The target was RuvC, the bacterial crossover junction endodeoxyribonuclease, which cuts Holliday junctions during DNA recombination. The site lay across several of its strands, a neighboring helix and a loop near the amino terminus.

The target sequence was: MVNKNSPKTIDRIILGVDPGTNVMGYGLIAIKGTQLTLIQFGVIHLSKYTDHAIKLSKIFERISLLIEEYHPDEMAIEAPFFGSNVQSMLKLGRAQGVAIAAAISKQVPIFEYAPKKIKQSVTGSGNASKEQVAAMLSKILFFQEIPKLLDATDALGVAVCHYFQKGDVKKSKGGWNNFIKENPDKVKTVPAKISKKKTD

The binder was a nanobody, and it began as: QVQLQESGGGLVQAGGSLRLSCAASGSFLSLYRMGWYRQAPGKEREQVAGIYGNGIERYADSVKGRFTISRDNDTVYLQMNSLKPEDTAVYYCAARVSPYDDLKGSRKYWGQGTQVTVSS

In silico complex, binder last:
């Protein structure tokens, strides 16, 4: 429900991060009451740096610059998952850790979310494809063009997930059901049926 | 290729008002975001206010309640009320053509600045 009588000032800004060692996604959303607004999203390209330490330096630099420009109140970041390659997992963990350190050094609180939780929060299904997540985000945040690198929309998903979890319930993080109850108009154009959460 | 032209700066007494405007021209389809930054002597440039394509506004804490940003097509305005000597700075208009930025996409465009001086 966006209308001319709604206040236009922002309550808070959330920075979402999708960690990566070749491509790292970022997304910034503004919150005003129940209104979500896209500020900016994109990727940090890291594949051109062959040295892992330089990749980590660029991650720190870029996250710090985003925080300095936008002054997010919170950073939400995707938690790393166990993979099949131990060295890749270690490198991803370092990349996440550096992004966290950049935020902490600027006194920005950190919140971590598992990939399945992010999908459930955005689409109502923990099994949604990245394309389904991106399509839902384009409707929630009112943007038209979905980028080729879905790392950017994955990062927006982290930020939106955080909004649903923190603003939803005081203690239990009731999630999607409470959002629907408080925001019925924001669910009317979902292409797939929203599933009730059960395994949070 | 976006050119930004600020106007409306000048000298004003404390408690007074000024209205800045910034007109965008050049080869672009539309502007995603426009905003105002300022830089006082010896200080770093800081964002003062921004307006997004959907009309959402953001303000620095130091100007909330005193400054109002508005937009009409490719022109952005900053109404500055209850001015204080601390508001003295060069004010810059900035714009972006896209919300997506991967270092190969959109970039921020800047005007040349307009001086605002608030006397005590």
């Amino acid at each position: 429900m966006v209308n001319k009588n709604s206040p236009k000032t922002i309550d808070r800004i959330i920075l979402g991060v999708d960690p990566g060692t070749n491509v790292m996604g970022y997304g910034l959303i503004a919150i005003k009451g129940t209104q979500l607004t896209l500020i900016q999203f994109g990727v940090i390209h890291l594949s051109k740096y062959t040295d892992h330490a330089i990749k980590l330096s660029k991650i720190f630099e870029r996250i710090s610059l985003l925080i300095e420009e936008y002054h997010p109140d919170e950073m939400a970041i995707e938690a790393p998952f166990f993979g099949s390659n131990v060295q890749s997992m270690l490198k991803l963990g370092r990349a996440q850790g550096v992004a966290i350190a950049a935020a902490i050094s600027k006194q920005v609180p950190i919140f971590e979310y598992a990939p399945k939780k992010i999908k459930q929060s955005v689409t109502g299904s923990g099994n949604a494809s990245k394309e389904q997540v991106a399509a839902m985000l384009s409707k929630i945040l009112f943007f038209q063009e979905i980028p080729k690198l879905l790392d950017a929309t994955d990062a927006l998903g982290v930020a939106v997930c955080h909004y649903f979890q923190k603003g939803d319930v005081k203690k239990s993080k009731g999630g999607w059901n409470n959002f629907i109850k408080e925001n019925p108009d924001k669910v009317k154009t979902v292409p797939a049926k929203i599933s009730k959460k059960k395994t949070d | 290729q976006v050119q930004l032209q600020e106007s409306g700066g000048g000298l004003v007494q404390a408690g007074g008002s000024l209205r800045l405007s910034c007109a965008a021209s050049g080869s672009f389809l539309s502007l995603y975001r426009m905003g105002w930054y300022r830089q006082a002597p010896g200080k770093e440039r800081e964002q003062v206010a921004g307006i997004y394509g959907n009309g959402i506004e953001r303000y620095a804490d130091s100007v909330k309640g005193r400054f109002t940003i508005s937009r009409d097509n490719d022109t952005v305005y900053l109404q500055m009320n209850s001015l204080k000597p601390e508001d003295t700075a060069v004010y810059y208009c900035a714009a972006r053509v896209s919300p997506y930025d991967d270092l190969k996409g959109s970039r921020k465009y800047w005007g040349q600045g307009t001086q605002v001086t608030v006397s005590s």

Every structure and outcome here came from prediction, and none from measurement. Residues are numbered sequentially along each chain, not by an antibody scheme. Each round made one or two swaps in the parent sequence, meaning the best nanobody up to that point.

The first round tried Tyr32→Thr in CDR1, where the tyrosine hydrogen-bonded to the backbone of target Leu38. The swap was predicted to be strongly deleterious, and the nanobody could no longer be placed reliably. Threonine kept a hydroxyl, but probably lacked the reach.

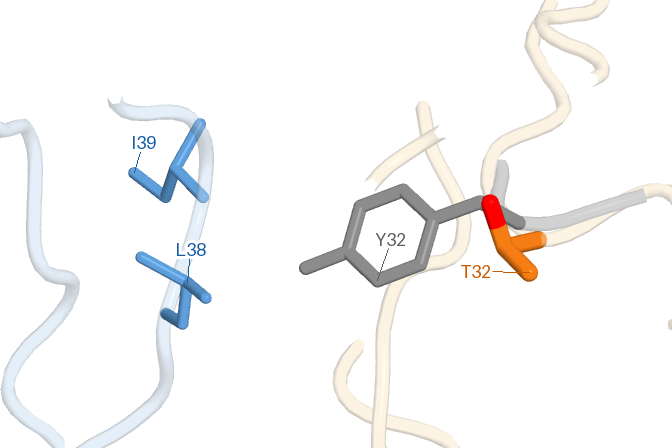
Tyr32→Thr is overlaid on the parent's pose near target Leu38 and Ile39, with the old side chain gray, the new one orange and target residues blue. Each close-up shows one of several predicted models, with close polar atoms joined by dashes; the discussion ignores those that don't recur across predictions.

Next came Arg96→Gln in CDR3, replacing an arginine hydrogen-bonded to target Gln40. This was predicted to be neutral, and the parent sequence stayed. Glutamine only grazed Gln40, while binder Leu103 gained contact with target Tyr26, so the arginine's bond appeared dispensable.

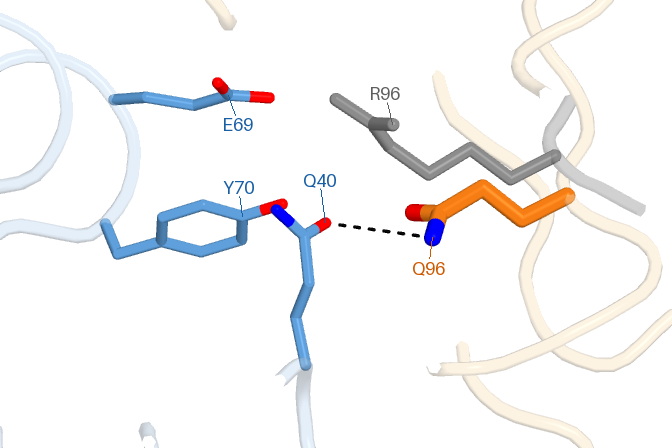
Arg96→Gln is shown with target Gln40, Glu69 and Tyr70.

Round three reversed a CDR3 charge with Asp102→Arg. The aspartate had rested against target His45. The calculation heavily disfavored the swap and settled on no dependable binding arrangement. A long cation may have suited the histidine's surroundings less than a short acid did.

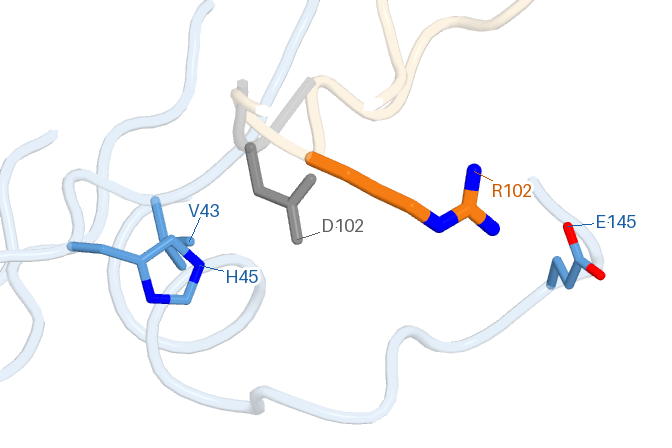
Asp102→Arg is shown with target Val43, His45 and Glu145.

In CDR2, Tyr52→Asn replaced a ring that lay against target Ile39. The variant was expected to be a far weaker binder, and its position on the target was uncertain. Small, polar asparagine was presumably a poor partner for isoleucine.

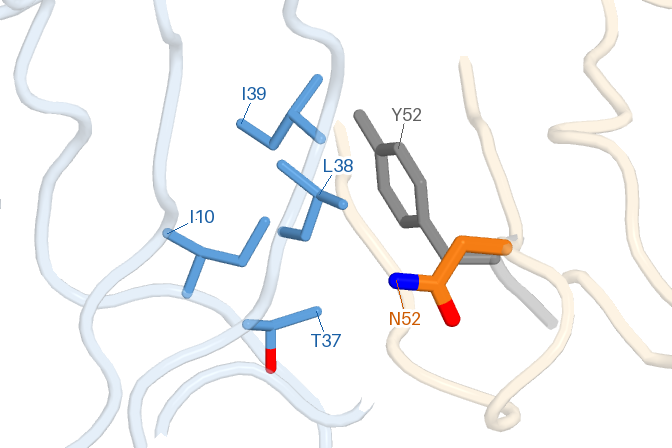
Tyr52→Asn is overlaid on the parent's pose near target Ile10, Thr37, Leu38 and Ile39.

Round five, Tyr32→Ile, returned to the tyrosine bonded to the backbone of target Leu38. It was computed to be highly unfavorable, and no convincing complex emerged. Isoleucine's side chain cannot hydrogen-bond, and hydrophobicity alone was apparently insufficient.

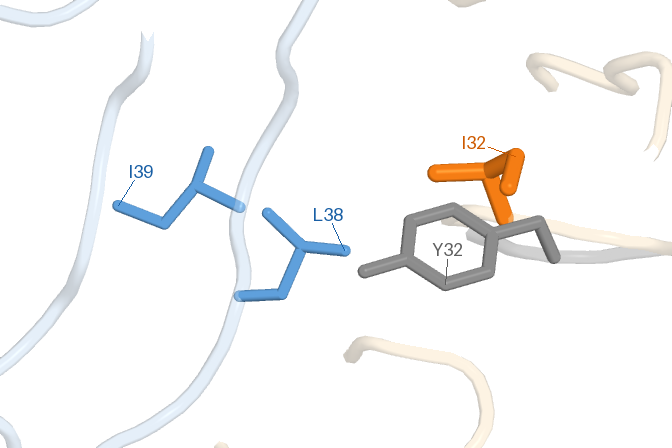
Tyr32→Ile is overlaid on the parent's pose beside target Leu38 and Ile39.

Round six combined Ile56→Val with Asp101→Leu. The isoleucine had touched target Ile10, Lys32 and Thr37, while the aspartate's backbone bonded to target Tyr26 and the backbone of Phe41. The pair was predicted to be severely deleterious, leaving no trustworthy placement. Reduced packing or the lost charge might have been responsible, but neither swap was tested alone.

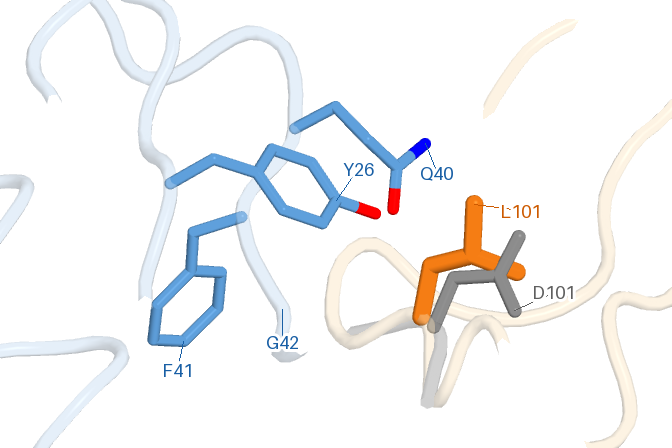
Asp101→Leu is shown with target Tyr26, Gln40, Phe41 and Gly42.

Then Tyr32→Arg put a long hydrogen-bond donor in place of the tyrosine that reached the backbone of target Leu38. It was strongly disfavored by the calculation, with the binding mode unresolved. Together, the threonine, isoleucine and arginine results suggested that this position needed a hydroxyl held out on a rigid ring.

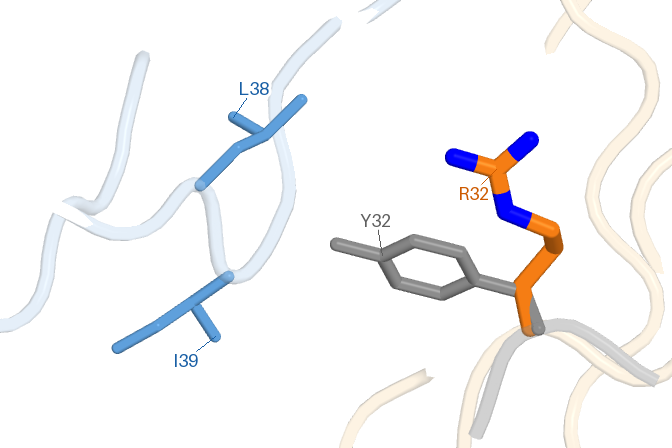
Tyr32→Arg is overlaid on the parent's pose beside target Leu38 and Ile39.

Round eight tried Glu57→Met in CDR2. The glutamate had leaned on target Lys8, and their backbones were hydrogen-bonded. The predicted effect was neutral, and the swap was not kept. Methionine retained the packing without the bond, suggesting that the negative charge contributed little.

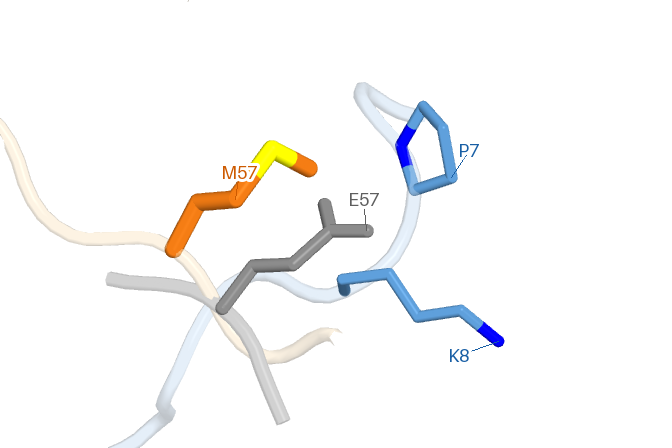
Glu57→Met is shown with target Pro7 and Lys8.

Arg96→His revisited the arginine bonded to target Gln40. The modelled interface improved, and this became the parent sequence. Histidine itself only brushed Gln40. Elsewhere, binder Leu103 gained packing against target Tyr26 and Leu66, and target Thr37 now touched binder Tyr52 instead of Ile56. The compact ring may have let CDR3 settle more closely; removing the charge seemed insufficient, since glutamine had done that too.

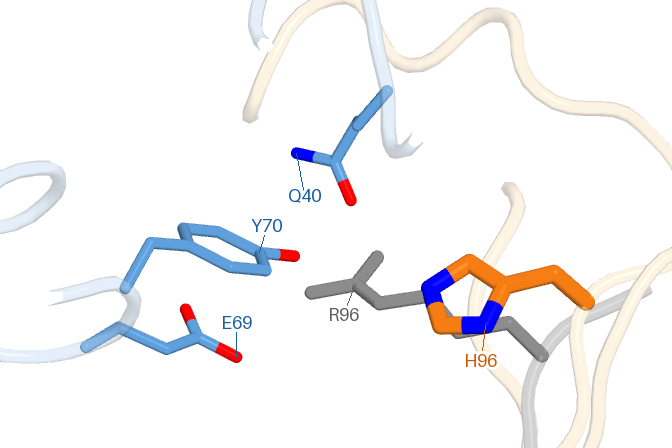
Arg96→His is shown with target Gln40, Glu69 and Tyr70.

Round ten made Glu57→Thr, at the residue that lay against target Lys8 and paired with its backbone. The calculation was indifferent, so glutamate stayed. Threonine made only glancing contact with target Thr9 and Ile10, which again suggested a tolerant position.

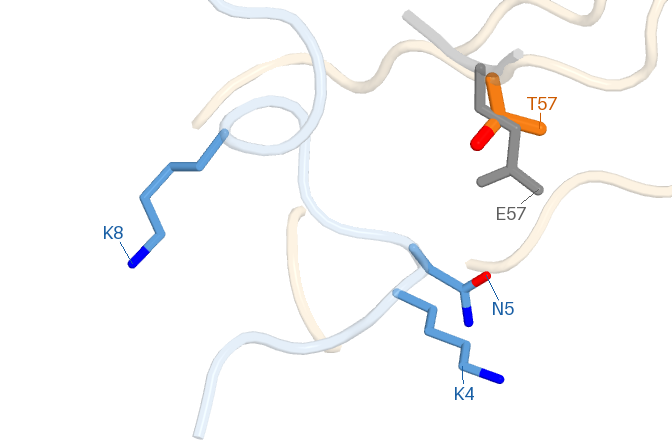
Glu57→Thr is shown with target Lys4, Asn5 and Lys8.

Ile56→Leu moved the branch point of a side chain that now touched target Ile10 and Gln35. It was predicted to be beneficial and was carried forward. Leucine contacted target Lys8, Ile10 and Lys32, perhaps fitting better along the lysines' hydrocarbon stems, and binder Arg33 gained a bond to the backbone of target Ile39. These gains apparently outweighed binder Lys104 leaving target His45, and binder Glu44 nearing the like-charged target Glu68.

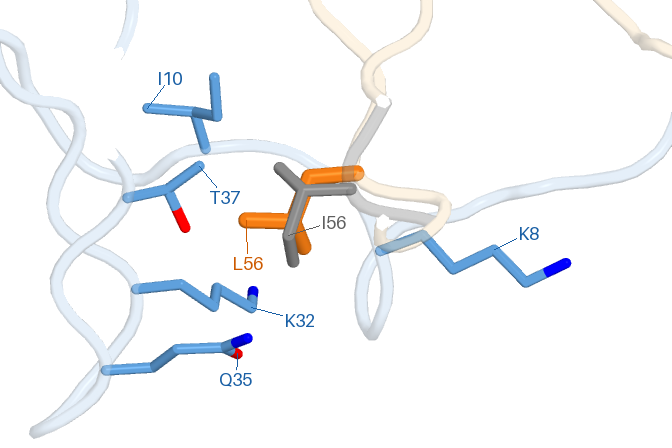
Ile56→Leu is shown with target Lys8, Ile10, Lys32, Gln35 and Thr37.

Round twelve paired Tyr52→Leu with Leu56→Trp. The tyrosine had covered target Ile10 and Ile39, and the leucine target Lys8, Ile10 and Lys32. The combination was computed to be favorable, and both swaps entered the parent sequence. Leu52 kept the hydrophobic contact with Ile39, while Trp56 spread across target Ile10, Ala30 to Lys32, and Gln35 to Thr37. Binder Tyr32 gained a bond to the backbone of target Ile39, and binder Asn54 lost its bond to target Thr37. Better nonpolar packing was a plausible reason, though this round alone could credit neither swap.

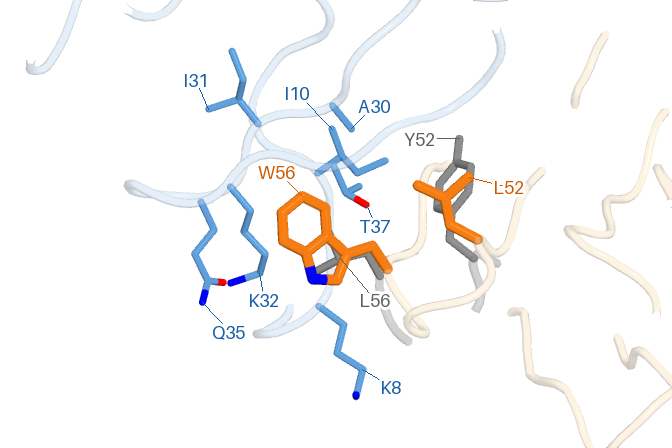
Tyr52→Leu and Leu56→Trp are shown with target Lys8, Ile10, Ala30, Ile31, Lys32, Gln35 and Thr37.

Next, Asn54→Lys changed a CDR2 residue that by now only skimmed target Thr37. The modelled interface deteriorated sharply. Lysine found no lasting partner, and despite some new contacts nearby, binder Tyr32 lost its bond to target Ile39, while binder Trp56 and Arg58 lost packing on target Leu36 and Tyr70, respectively. The longer, charged side chain may have disturbed the loop.

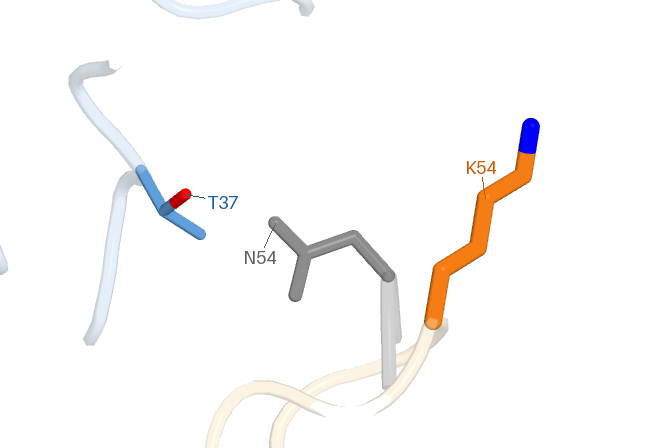
Asn54→Lys is shown with target Thr37.

Round fourteen tested Asp101→Tyr. The aspartate sat against target Gln40, with its backbone bonded to target Tyr26 and Phe41. A much weaker binder was expected from this swap. Tyrosine paired with the backbone of target Phe41 and Val43, but the Tyr26 and Gln40 contacts disappeared, as did a bond that binder His96 now made to Gln40 in the parent. The bulky ring probably shifted CDR3.

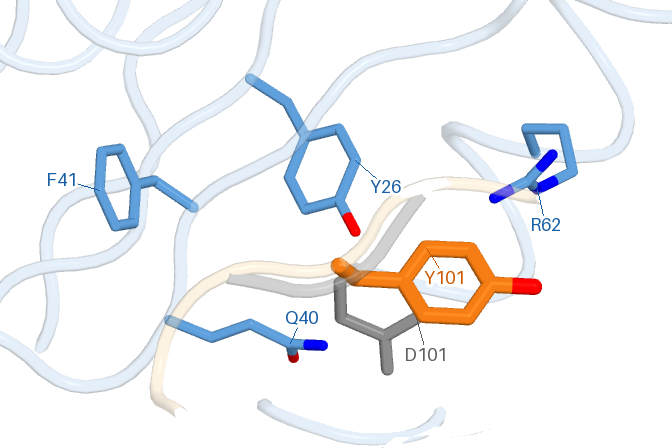
Asp101→Tyr is shown with target Tyr26, Gln40, Phe41 and Arg62.

Arg58→Gln shortened a CDR2 side chain that lay across target Ile10, Ile13 and Tyr70 and bonded to the Tyr70 backbone. It was computed to be neutral and was not adopted. Glutamine kept only the Ile10 contact. New backbone bonds from binder Ser98 and Pro99 to target Gln40, and packing of binder Asn54 against target Thr37, may have compensated.

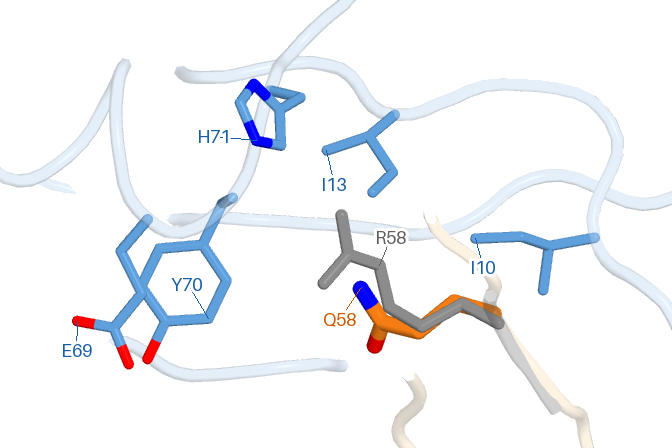
Arg58→Gln is shown with target Ile10, Ile13, Glu69, Tyr70 and His71.

Round sixteen, Asp102→Ile, made the residue beside target His45 hydrophobic. The calculation disfavored it. Isoleucine held no consistent contact, and amid other gains and losses, binder Asp101 lost its backbone bond to target Tyr26. As with arginine earlier, the result suggested that a short acid suited this spot.

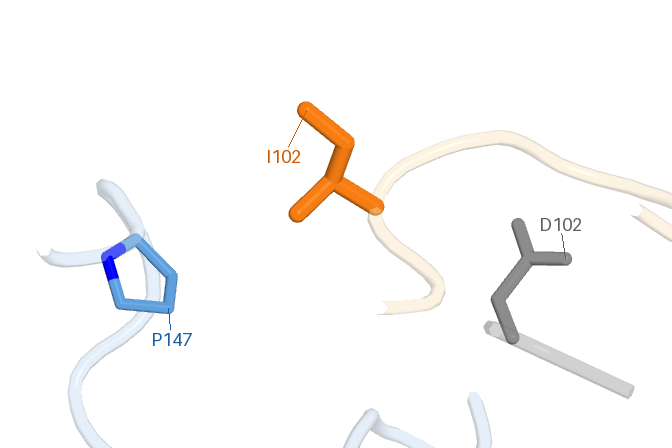
Asp102→Ile is shown near target Pro147, with the parent overlaid on the variant's pose.

Then Gly55→Tyr and Tyr100→Trp came together. The glycine had scarcely reached target Lys8, while the tyrosine nestled among target Phe41, Gly42, Pro147 and Ala152. The pair was predicted to be strongly deleterious. Trp100 kept those contacts and added target Val43, but Tyr55 found no stable partner. Binder Trp56 lost target Ile31 and Leu36, and binder Tyr32 lost its bond to target Ile39. Replacing glycine might have strained CDR2, although the two effects could not be separated.

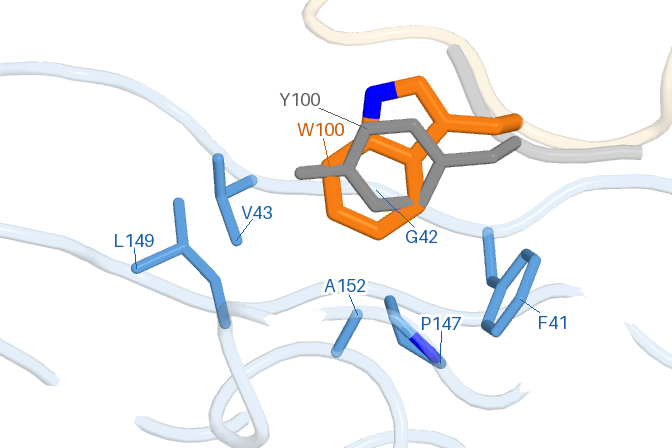
Tyr100→Trp is shown with target Phe41, Gly42, Val43, Pro147, Leu149 and Ala152.

Round eighteen made Trp56→Leu, removing the ring that spanned target Ile10, Ala30 to Lys32, and Gln35 to Thr37. This was predicted to be neutral, so tryptophan stayed. Leucine returned to target Lys8, Ile10 and Lys32. Binder Leu52 and Asn54 picked up target Thr37, while binder Tyr32 and His96 lost their bonds to target Ile39 and Gln40. Tryptophan's wider footprint thus seemed unnecessary, pointing indirectly to Leu52 as a source of the gain in round twelve.

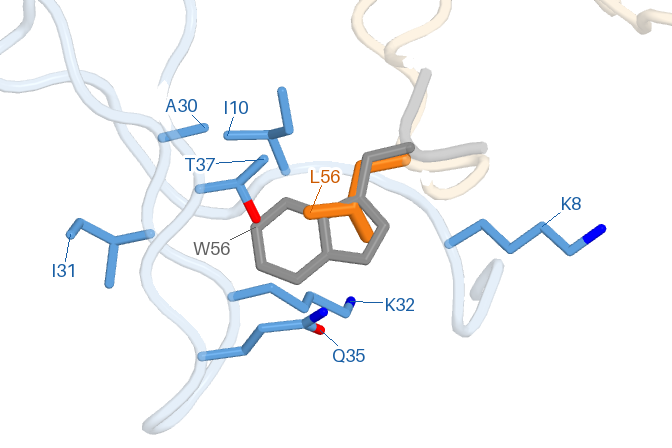
Trp56→Leu is shown with target Lys8, Ile10, Ala30, Ile31, Lys32, Gln35 and Thr37.

The best design overall came from round twelve and differed from the start by Tyr52→Leu, Ile56→Trp and Arg96→His. Its interface was confidently modelled, and it was expected to be a far stronger binder than the starting nanobody.

Its sequence was: QVQLQESGGGLVQAGGSLRLSCAASGSFLSLYRMGWYRQAPGKEREQVAGILGNGWERYADSVKGRFTISRDNDTVYLQMNSLKPEDTAVYYCAAHVSPYDDLKGSRKYWGQGTQVTVSS

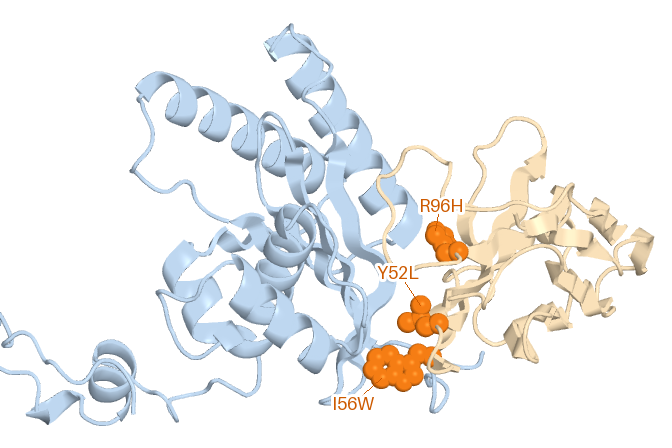
The whole complex is shown with RuvC pale blue, the nanobody pale orange and the side chains that differ from the start as orange spheres.

So what did the predictions favor against RuvC? At the center was a CDR3 that paired with the backbone of target Phe41 through binder Pro99 and Asp101, with Tyr100 and Leu103 packing alongside. Aspartate was preferred at binder positions 101 and 102, and compact histidine at 96. CDR1 needed Tyr32 to reach the target's backbone. In CDR2, hydrophobic side chains were favored: leucine at 52 against target Ile39, and leucine or tryptophan at 56 against target Ile10 and Lys32. Binder Arg33 bonded to target Gln40 and Tyr70, and binder Tyr37 and Lys108 engaged target Glu69, though none of these was varied.

Binder positions 57 and 58 tolerated the swaps tried. The predictions argued against replacing Tyr32 or either aspartate, against a small polar residue at 52 or lysine at 54, and against enlarging 55 and 100 together.